# Designing a minibinder for a nucleotidyltransferase domain-containing protein

The target is a nucleotidyltransferase domain-containing protein from the Terrabacteria group.

Target sequence: MGPVLTPAIDALPDAMDRLIAAFDPIRIVMFGSHARGDARPDSDLDLLVVVPRMPDKRELAAAMLRSLRGIPANIEVIPTDPAEIARRGDMPGDVLRAALREGRTVYERSR

Starting binder: MSREELKRRLREFLTQPFSGEELARAFREFSRPIGPRSRLYLARESPEILKAWFRYWLRRLEAQ

Structure prediction before any mutation:
């Protein structure tokens, strides 16, 4: 990490370019404080990254974080797929429900 | 458009008061030569997010 962090919103384009190139996601949803409009300069950038199929959530999350290495911002990445969304996407208290309801889609793969 | 002209225009959109609609139009114009090819949801972006893309593109052009 460099000596000065950029505001997290300024990292969004770089993060999106890297995630799209490496994982070909269906959709990327920004959620949390930046999506609500109440982010502070030091707030994390919270991204839900929807891929077509996710055999191992923890391995995919680690791979995504590695792809973002070097970006001078705090970025949280939660990978998911349609099957997990179907199981958990409407469960109260679940981060997926919160992200899908409050989040803002910033990328969707064209058909 | 030349690389130097594109940098100049990006700086203008970052430093002068443009409306959200003007920023969105500029984004669509610049994304063809620089940015991602498919941006279905970018027209819904806030001025804050659009300017983040302009700063990102400017940084990349200046690094070349």
């Amino acid at each position: 990490m460099g000596p000065v962090l950029t505001p997290a919103i300024d990292a969004l384009p770089d993060a999106m370019d890297r995630l799209i190139a490496a994982f070909d996601p269906i959709r990327i949803v920004m959620f949390g404080s930046h999506a609500r409009g109440d982010a502070r300069p030091d707030s994390d950038l919270d991204l839900l990254v929807v891929v077509p199929r996710m055999p191992d959530k923890r391995e995919l999350a680690a791979a995504m974080l590695r792809s973002l290495r070097g970006i001078p911002a705090n970025i949280e990445v939660i990978p998911t797929d349609p099957a997990e969304i179907a199981r958990r996407g409407d469960m109260p208290g679940d981060v997926l429900r919160a992200a899908l309801r409050e989040g803002r889609t910033v990328y969707e793969r064209s058909r | 458009m030349s690389r130097e002209e594109l940098k100049r225009r990006l700086r203008e959109f970052l430093t002068q008061p443009f409306s959200g609609e003007e920023l969105a139009r500029a984004f669509r114009e610049f994304s063809r030569p620089i940015g991602p090819r498919s941006r279905l949801y970018l027209a819904r972006e806030s001025p804050e997010i659009l300017k983040a893309w302009f700063r990102y593109w400017l940084r990349r052009l200046e690094a070349q």

All structures here, and the effects of every sequence change, are computed predictions rather than measurements.

## 1. L40N/E45D

We need a binder at least as good as the starting design, our first baseline. Does L40N/E45D clear that bar?

Prediction: Yes, and it surpasses it.

In the binder's loop, Leu40 only grazes the target's Glu108. Asn40 packs against target residues Tyr107, Glu108 and Arg109, forms a backbone-to-backbone hydrogen bond with Glu108, and hydrogen-bonds to the Ser110 backbone. Nearby, the binder's Leu42 gains a backbone hydrogen bond with target Val106, and its Tyr41 reaches target Ile20. Asp45, like the glutamate before it, makes little contact. A better-seated loop probably explains the gain, though neither swap is tested alone. This mutant becomes the baseline.

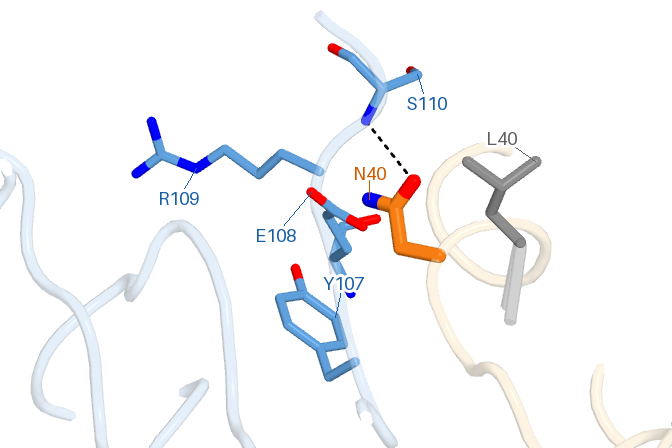
L40N beside the target's Tyr107, Glu108, Arg109 and Ser110, with the old side chain gray, the new one orange and target residues blue. Throughout, dashed lines are the polar contacts of just the one model drawn; only those that persist from model to model count as bonds in the text.

## 2. L42V/I49K/R55E

Imagine a binder that differs from the baseline only by L42V/I49K/R55E. How would its affinity compare?

Prediction: Much lower.

The mutant cannot be placed reliably on the target, so only the old contacts offer clues. The binder's Leu42 lies against target Thr105 and Val106. In the binder's third helix, Ile49 rests on target Leu12 and Arg55 forms a salt bridge with target Asp10. Lysine would bring charge to a hydrophobic contact, and glutamate would face another acid. Either could be costly.

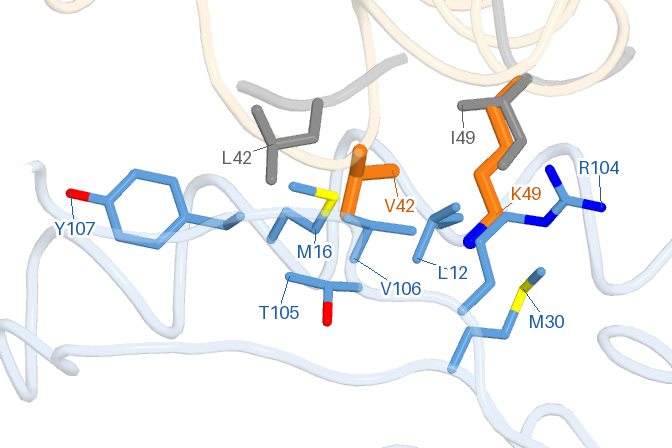
I49K and L42V, with the mutant overlaid on the earlier pose, near target residues including Leu12, Thr105 and Val106.

## 3. Y56H/R60K

Does Y56H/R60K improve complementarity with the target?

Prediction: No, binding worsens sharply.

Both positions in the binder's third helix face the target's Asp17. His56 keeps tyrosine's hydrogen bond to it and still packs on target Pro13 and Asp14, but no longer packs on Asp17. Lys60 preserves arginine's salt bridge. Farther away, the binder's Asn40 loses its bond to the target's Ser110 backbone. These modest changes do not readily explain so large a drop.

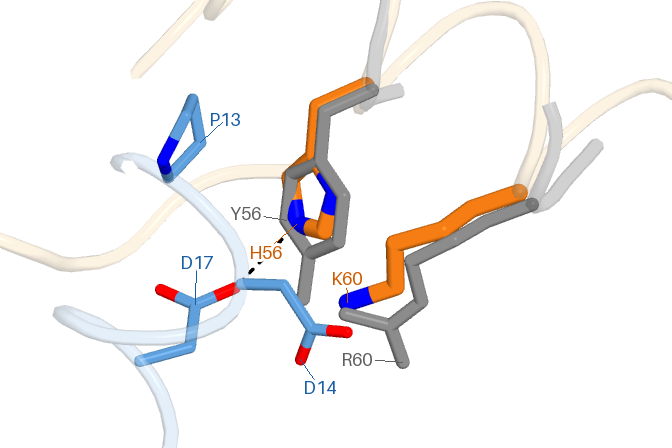
Y56H and R60K with the target's Pro13, Asp14 and Asp17.

## 4. N40S/E48Y/A52L

Is N40S/E48Y/A52L at least a match for the baseline?

Prediction: No, it falls far short.

No trustworthy bound arrangement emerges. Serine may be too short to reproduce the contacts of the binder's Asn40 along target residues 107 to 110. In the third helix, Glu48 packs on target Ile9 and Ala52 on target Pro13, and bulkier replacements could push the two helices apart. The three effects cannot be separated.

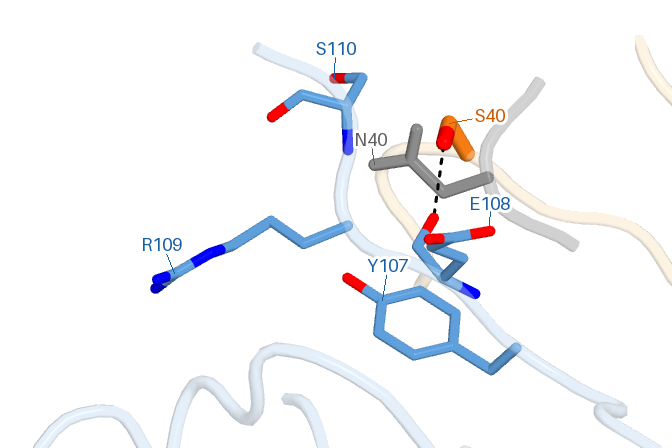
N40S near the target's Tyr107, Glu108, Arg109 and Ser110.

## 5. Y41W/L42I

Suppose the baseline carries Y41W/L42I. What happens to its affinity?

Prediction: It falls.

The binder's Tyr41 nestles among target Met16, Ile20 and Tyr107, whereas the larger tryptophan loses Ile20. Ile42 leaves target Thr105 and Val106 for Glu108, giving up leucine's backbone hydrogen bond. The binder's Asn40 also loses its hold on Glu108. Although both swaps are conservative, together they appear to shift the loop along the target's strand.

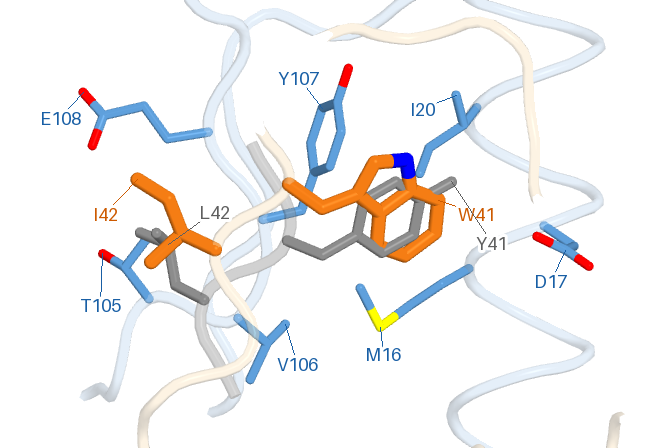
Y41W and L42I among target residues including Met16, Ile20, Val106, Tyr107 and Glu108.

## 6. N40V/R55F

Does N40V/R55F make a better fit to the target?

Prediction: No, binding is far weaker.

Val40 touches only the target's Ser110, with none of the hydrogen bonds seen for asparagine. Phe55 cannot replace the salt bridge to target Asp10 and finds no lasting contact. Both the binder's loop and its helix lose polar anchors, and the added hydrophobic surface seems to offer little in return.

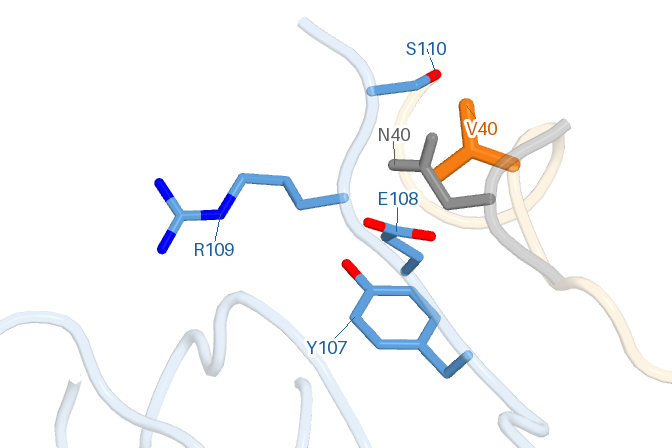
N40V alongside the target's Tyr107, Glu108, Arg109 and Ser110.

## 7. L42F/I49V

Can L42F/I49V equal or beat the baseline?

Prediction: No, it misses by a wide margin.

The binder's Phe42 moves to target Met16 and Tyr107, abandoning the backbone bond to Val106. Val49 still packs on target Leu12 and adds Val106. Meanwhile, the binder's Asn40 loses target Glu108 and Arg109. The new hydrophobic contacts apparently cannot make up for a loop that has lost its backbone pairing.

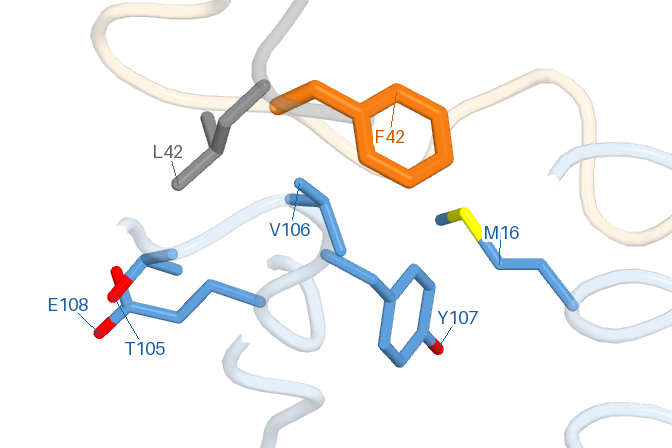
L42F with the target's Met16, Thr105, Val106, Tyr107 and Glu108.

## 8. A52P/R55H

Picture the baseline with A52P/R55H. How does its affinity compare?

Prediction: It is far lower.

How this mutant would sit on the target is uncertain. Proline lacks the backbone NH that a helix needs, so it may distort the binder just where Ala52 meets target Pro13. Histidine is shorter than arginine and mostly uncharged, making it an unlikely salt-bridge partner for target Asp10.

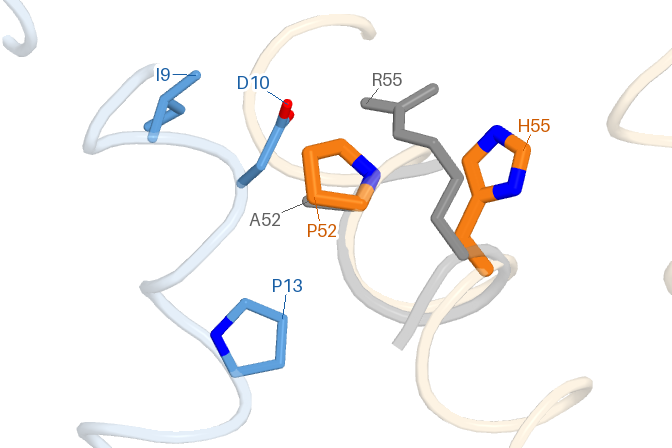
A52P and R55H near the target's Ile9, Asp10 and Pro13.

## 9. R55N/R59I

Does R55N/R59I improve the interface?

Prediction: No, binding deteriorates greatly.

Two arginines in the binder's third helix hold the target's Asp10: Arg55 by a salt bridge and Arg59 by a hydrogen bond to its backbone. Neither replacement keeps a stable contact. The binder's loop also loosens, as Asn40 loses its bond to target Ser110 and Tyr41 leaves target Met16. Releasing Asp10 is a plausible cause.

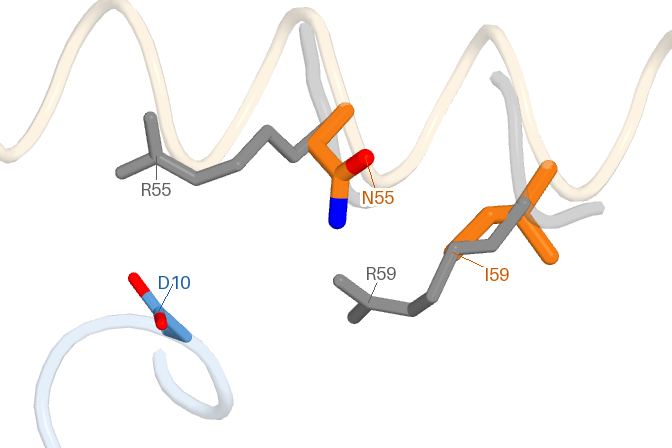
R55N and R59I with the target's Asp10.

## 10. Q16N/P33E/L42R

We want to do no worse than the baseline. Does Q16N/P33E/L42R manage that?

Prediction: No, it falls short.

Binder positions 16 and 33 have no persistent target contact before or after. Arg42 merely brushes target Glu108 and Ser110, losing leucine's packing and its backbone bond to Val106. The binder's Asn40 again loses target Glu108 and Arg109. The disturbed loop is the likeliest explanation, though the other swaps could affect the binder's fold.

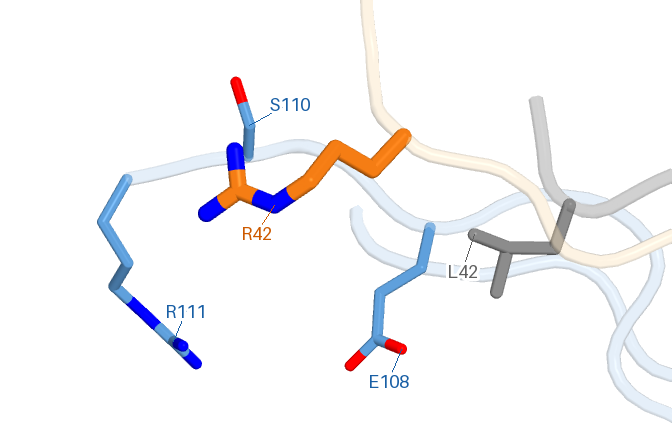
L42R, with the old binder overlaid on the new pose, near the target's Glu108, Ser110 and Arg111.

## 11. N40G/Y56L

Imagine changing only N40G/Y56L. Where does affinity end up?

Prediction: Far below the baseline.

No dependable binding mode is found. Glycine removes the binder's Asn40 side chain and makes the loop more flexible, which may undermine its pairing with target Glu108. In the helix, leucine cannot make Tyr56's side-chain hydrogen bond to target Asp17. Either loss could matter.

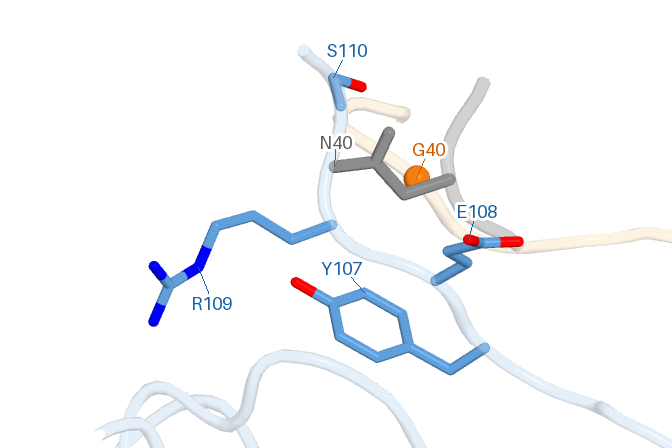
N40G next to the target's Tyr107, Glu108, Arg109 and Ser110.

## 12. P36I/Y56H

Does P36I/Y56H complement the target better?

Prediction: Yes, binding improves.

The binder's His56 behaves as in mutant 3, packing on target Pro13 and Asp14 and hydrogen-bonding to Asp17. This time the binder keeps Arg60. Loop position 36 has no steady target contact as proline or isoleucine, so the contacts do not explain the gain. Removing proline might let the loop settle differently. Evidently the same histidine can appear in designs with opposite outcomes. Both swaps join the baseline.

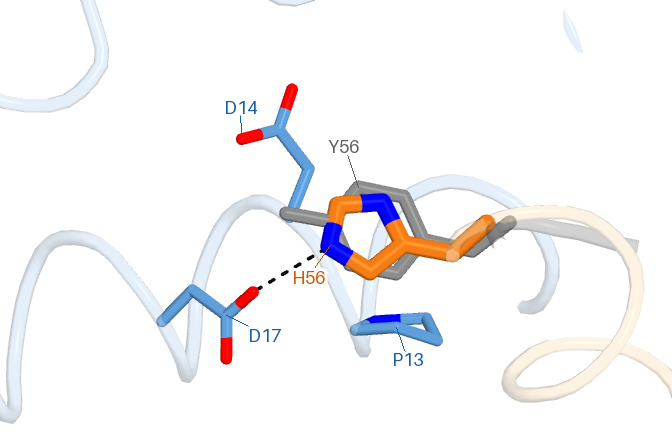
Y56H facing the target's Pro13, Asp14 and Asp17.

## 13. R37N/A43I/R59A

Does R37N/A43I/R59A reach the standard of this new baseline?

Prediction: Yes, and it exceeds it.

In the binder's loop, Ala43 makes no steady contact, but the larger Ile43 packs against target Val106, a natural hydrophobic partner. Position 37 skims target Ser110 either way. Arg59 only grazes target Asp10 in this baseline, so alanine gives up little. The new packing may drive the gain, although it is not isolated. All three swaps carry forward.

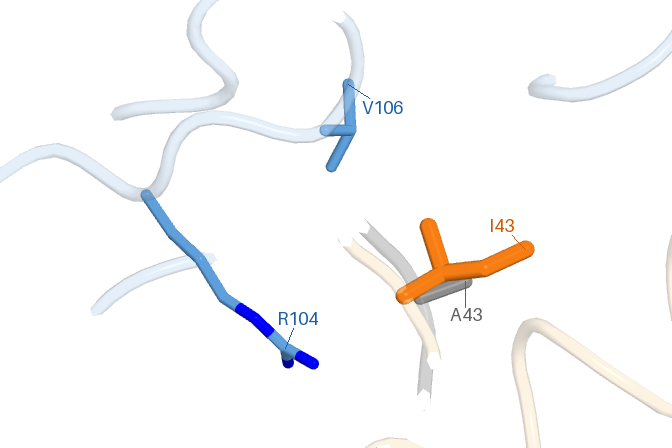
A43I beside the target's Arg104 and Val106.

## 14. Y41I/L42W

Consider the baseline with Y41I/L42W. How would its affinity compare?

Prediction: Much lower.

The binder's Trp42 keeps the packing on target Thr105 and Val106, retains the backbone bond and adds Glu108. Ile41, however, makes only glancing contacts and loses target Ile20, while the binder's Ile43 slips off Val106. Losing tyrosine's broad ring is a likely cost, and tryptophan's bulk may contribute.

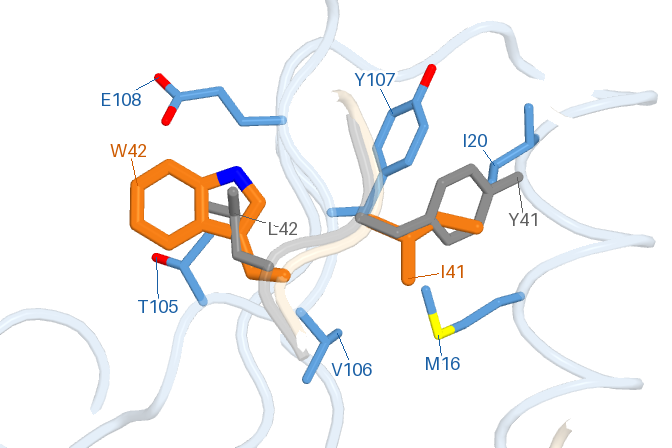
L42W and Y41I with the target's Met16, Ile20, Thr105, Val106, Tyr107 and Glu108.

## 15. D45E/R60I

Does D45E/R60I improve the match between the two surfaces?

Prediction: No, binding worsens.

The binder's Ile60 scarcely reaches target Asp17 and cannot keep arginine's salt bridge. Glu45 loses the faint contact with target Arg104. The binder's His56 gains packing on Asp17, but its Ile43 leaves target Val106. The missing charge pair probably accounts for part of the decline.

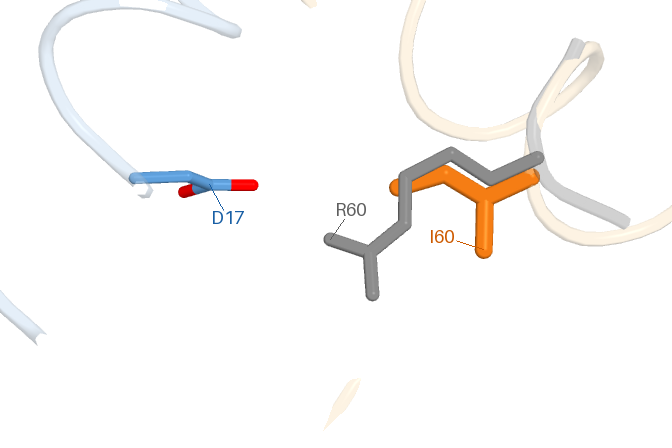
R60I near the target's Asp17.

## 16. Q16G/L42H

Is Q16G/L42H at least as good as the baseline?

Prediction: Yes, it roughly matches it.

Binder position 16 remains without a steady target contact. His42 reproduces leucine's packing on target Thr105 and Val106, along with the backbone hydrogen bond. This suggests that holding the loop in place matters more than having leucine itself. With no clear gain, the baseline stays.

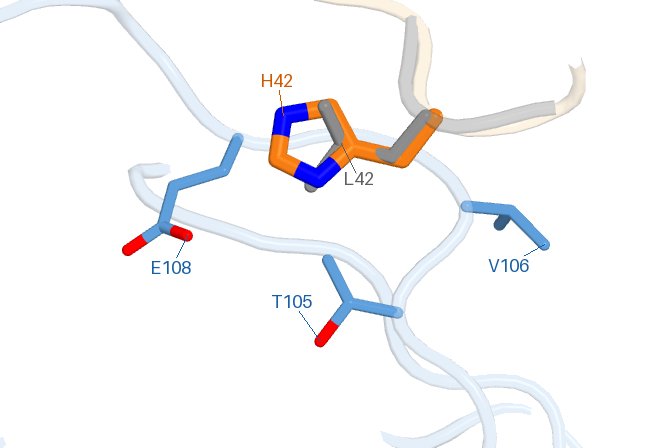
L42H with the target's Thr105, Val106 and Glu108.

## What this target wants

The best design is mutant 13, which carries P36I/R37N/L40N/A43I/E45D/Y56H/R59A. It is predicted to bind far better than the start, with a confidently modelled interface.

Final binder: MSREELKRRLREFLTQPFSGEELARAFREFSRPIGINSRNYLIRDSPEILKAWFRHWLARLEAQ

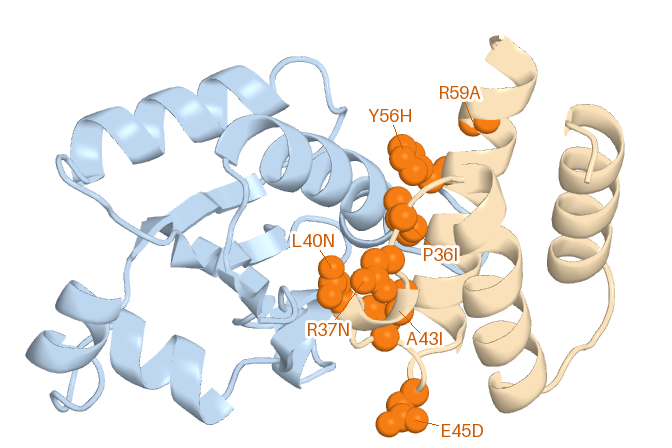
The final complex, with the target pale blue, the binder pale orange and side chains that differ from the start as orange spheres.

Every mutant combines swaps, so preferences at single positions are inferences. Along the target's strand, the predictions favor a binder loop whose positions 40 and 42 make backbone hydrogen bonds to Glu108 and Val106. That loop does best with the small amide of Asn40, the ring of Tyr41 against target Met16, Ile20 and Tyr107, leucine or histidine at 42, and hydrophobic Ile43 on target Val106.

Against the target's helix, the favored binder has hydrophobic Ile49 on Ile9 and Leu12, small Ala52 on Pro13, and the never-varied Trp53 across Pro13, Met16 and Asp17. The target's acids call for polar partners: Arg55 for Asp10, and Arg60 plus a hydrogen-bonding ring at 56 for Asp17.

The predictions argue against replacing the binder's Asn40, Tyr41 or Arg55, removing the charge at 60, adding charge at 49, or placing bulk or proline at 52. They also disfavor swaps that pull the loop off the target's strand, even when new hydrophobic contacts appear.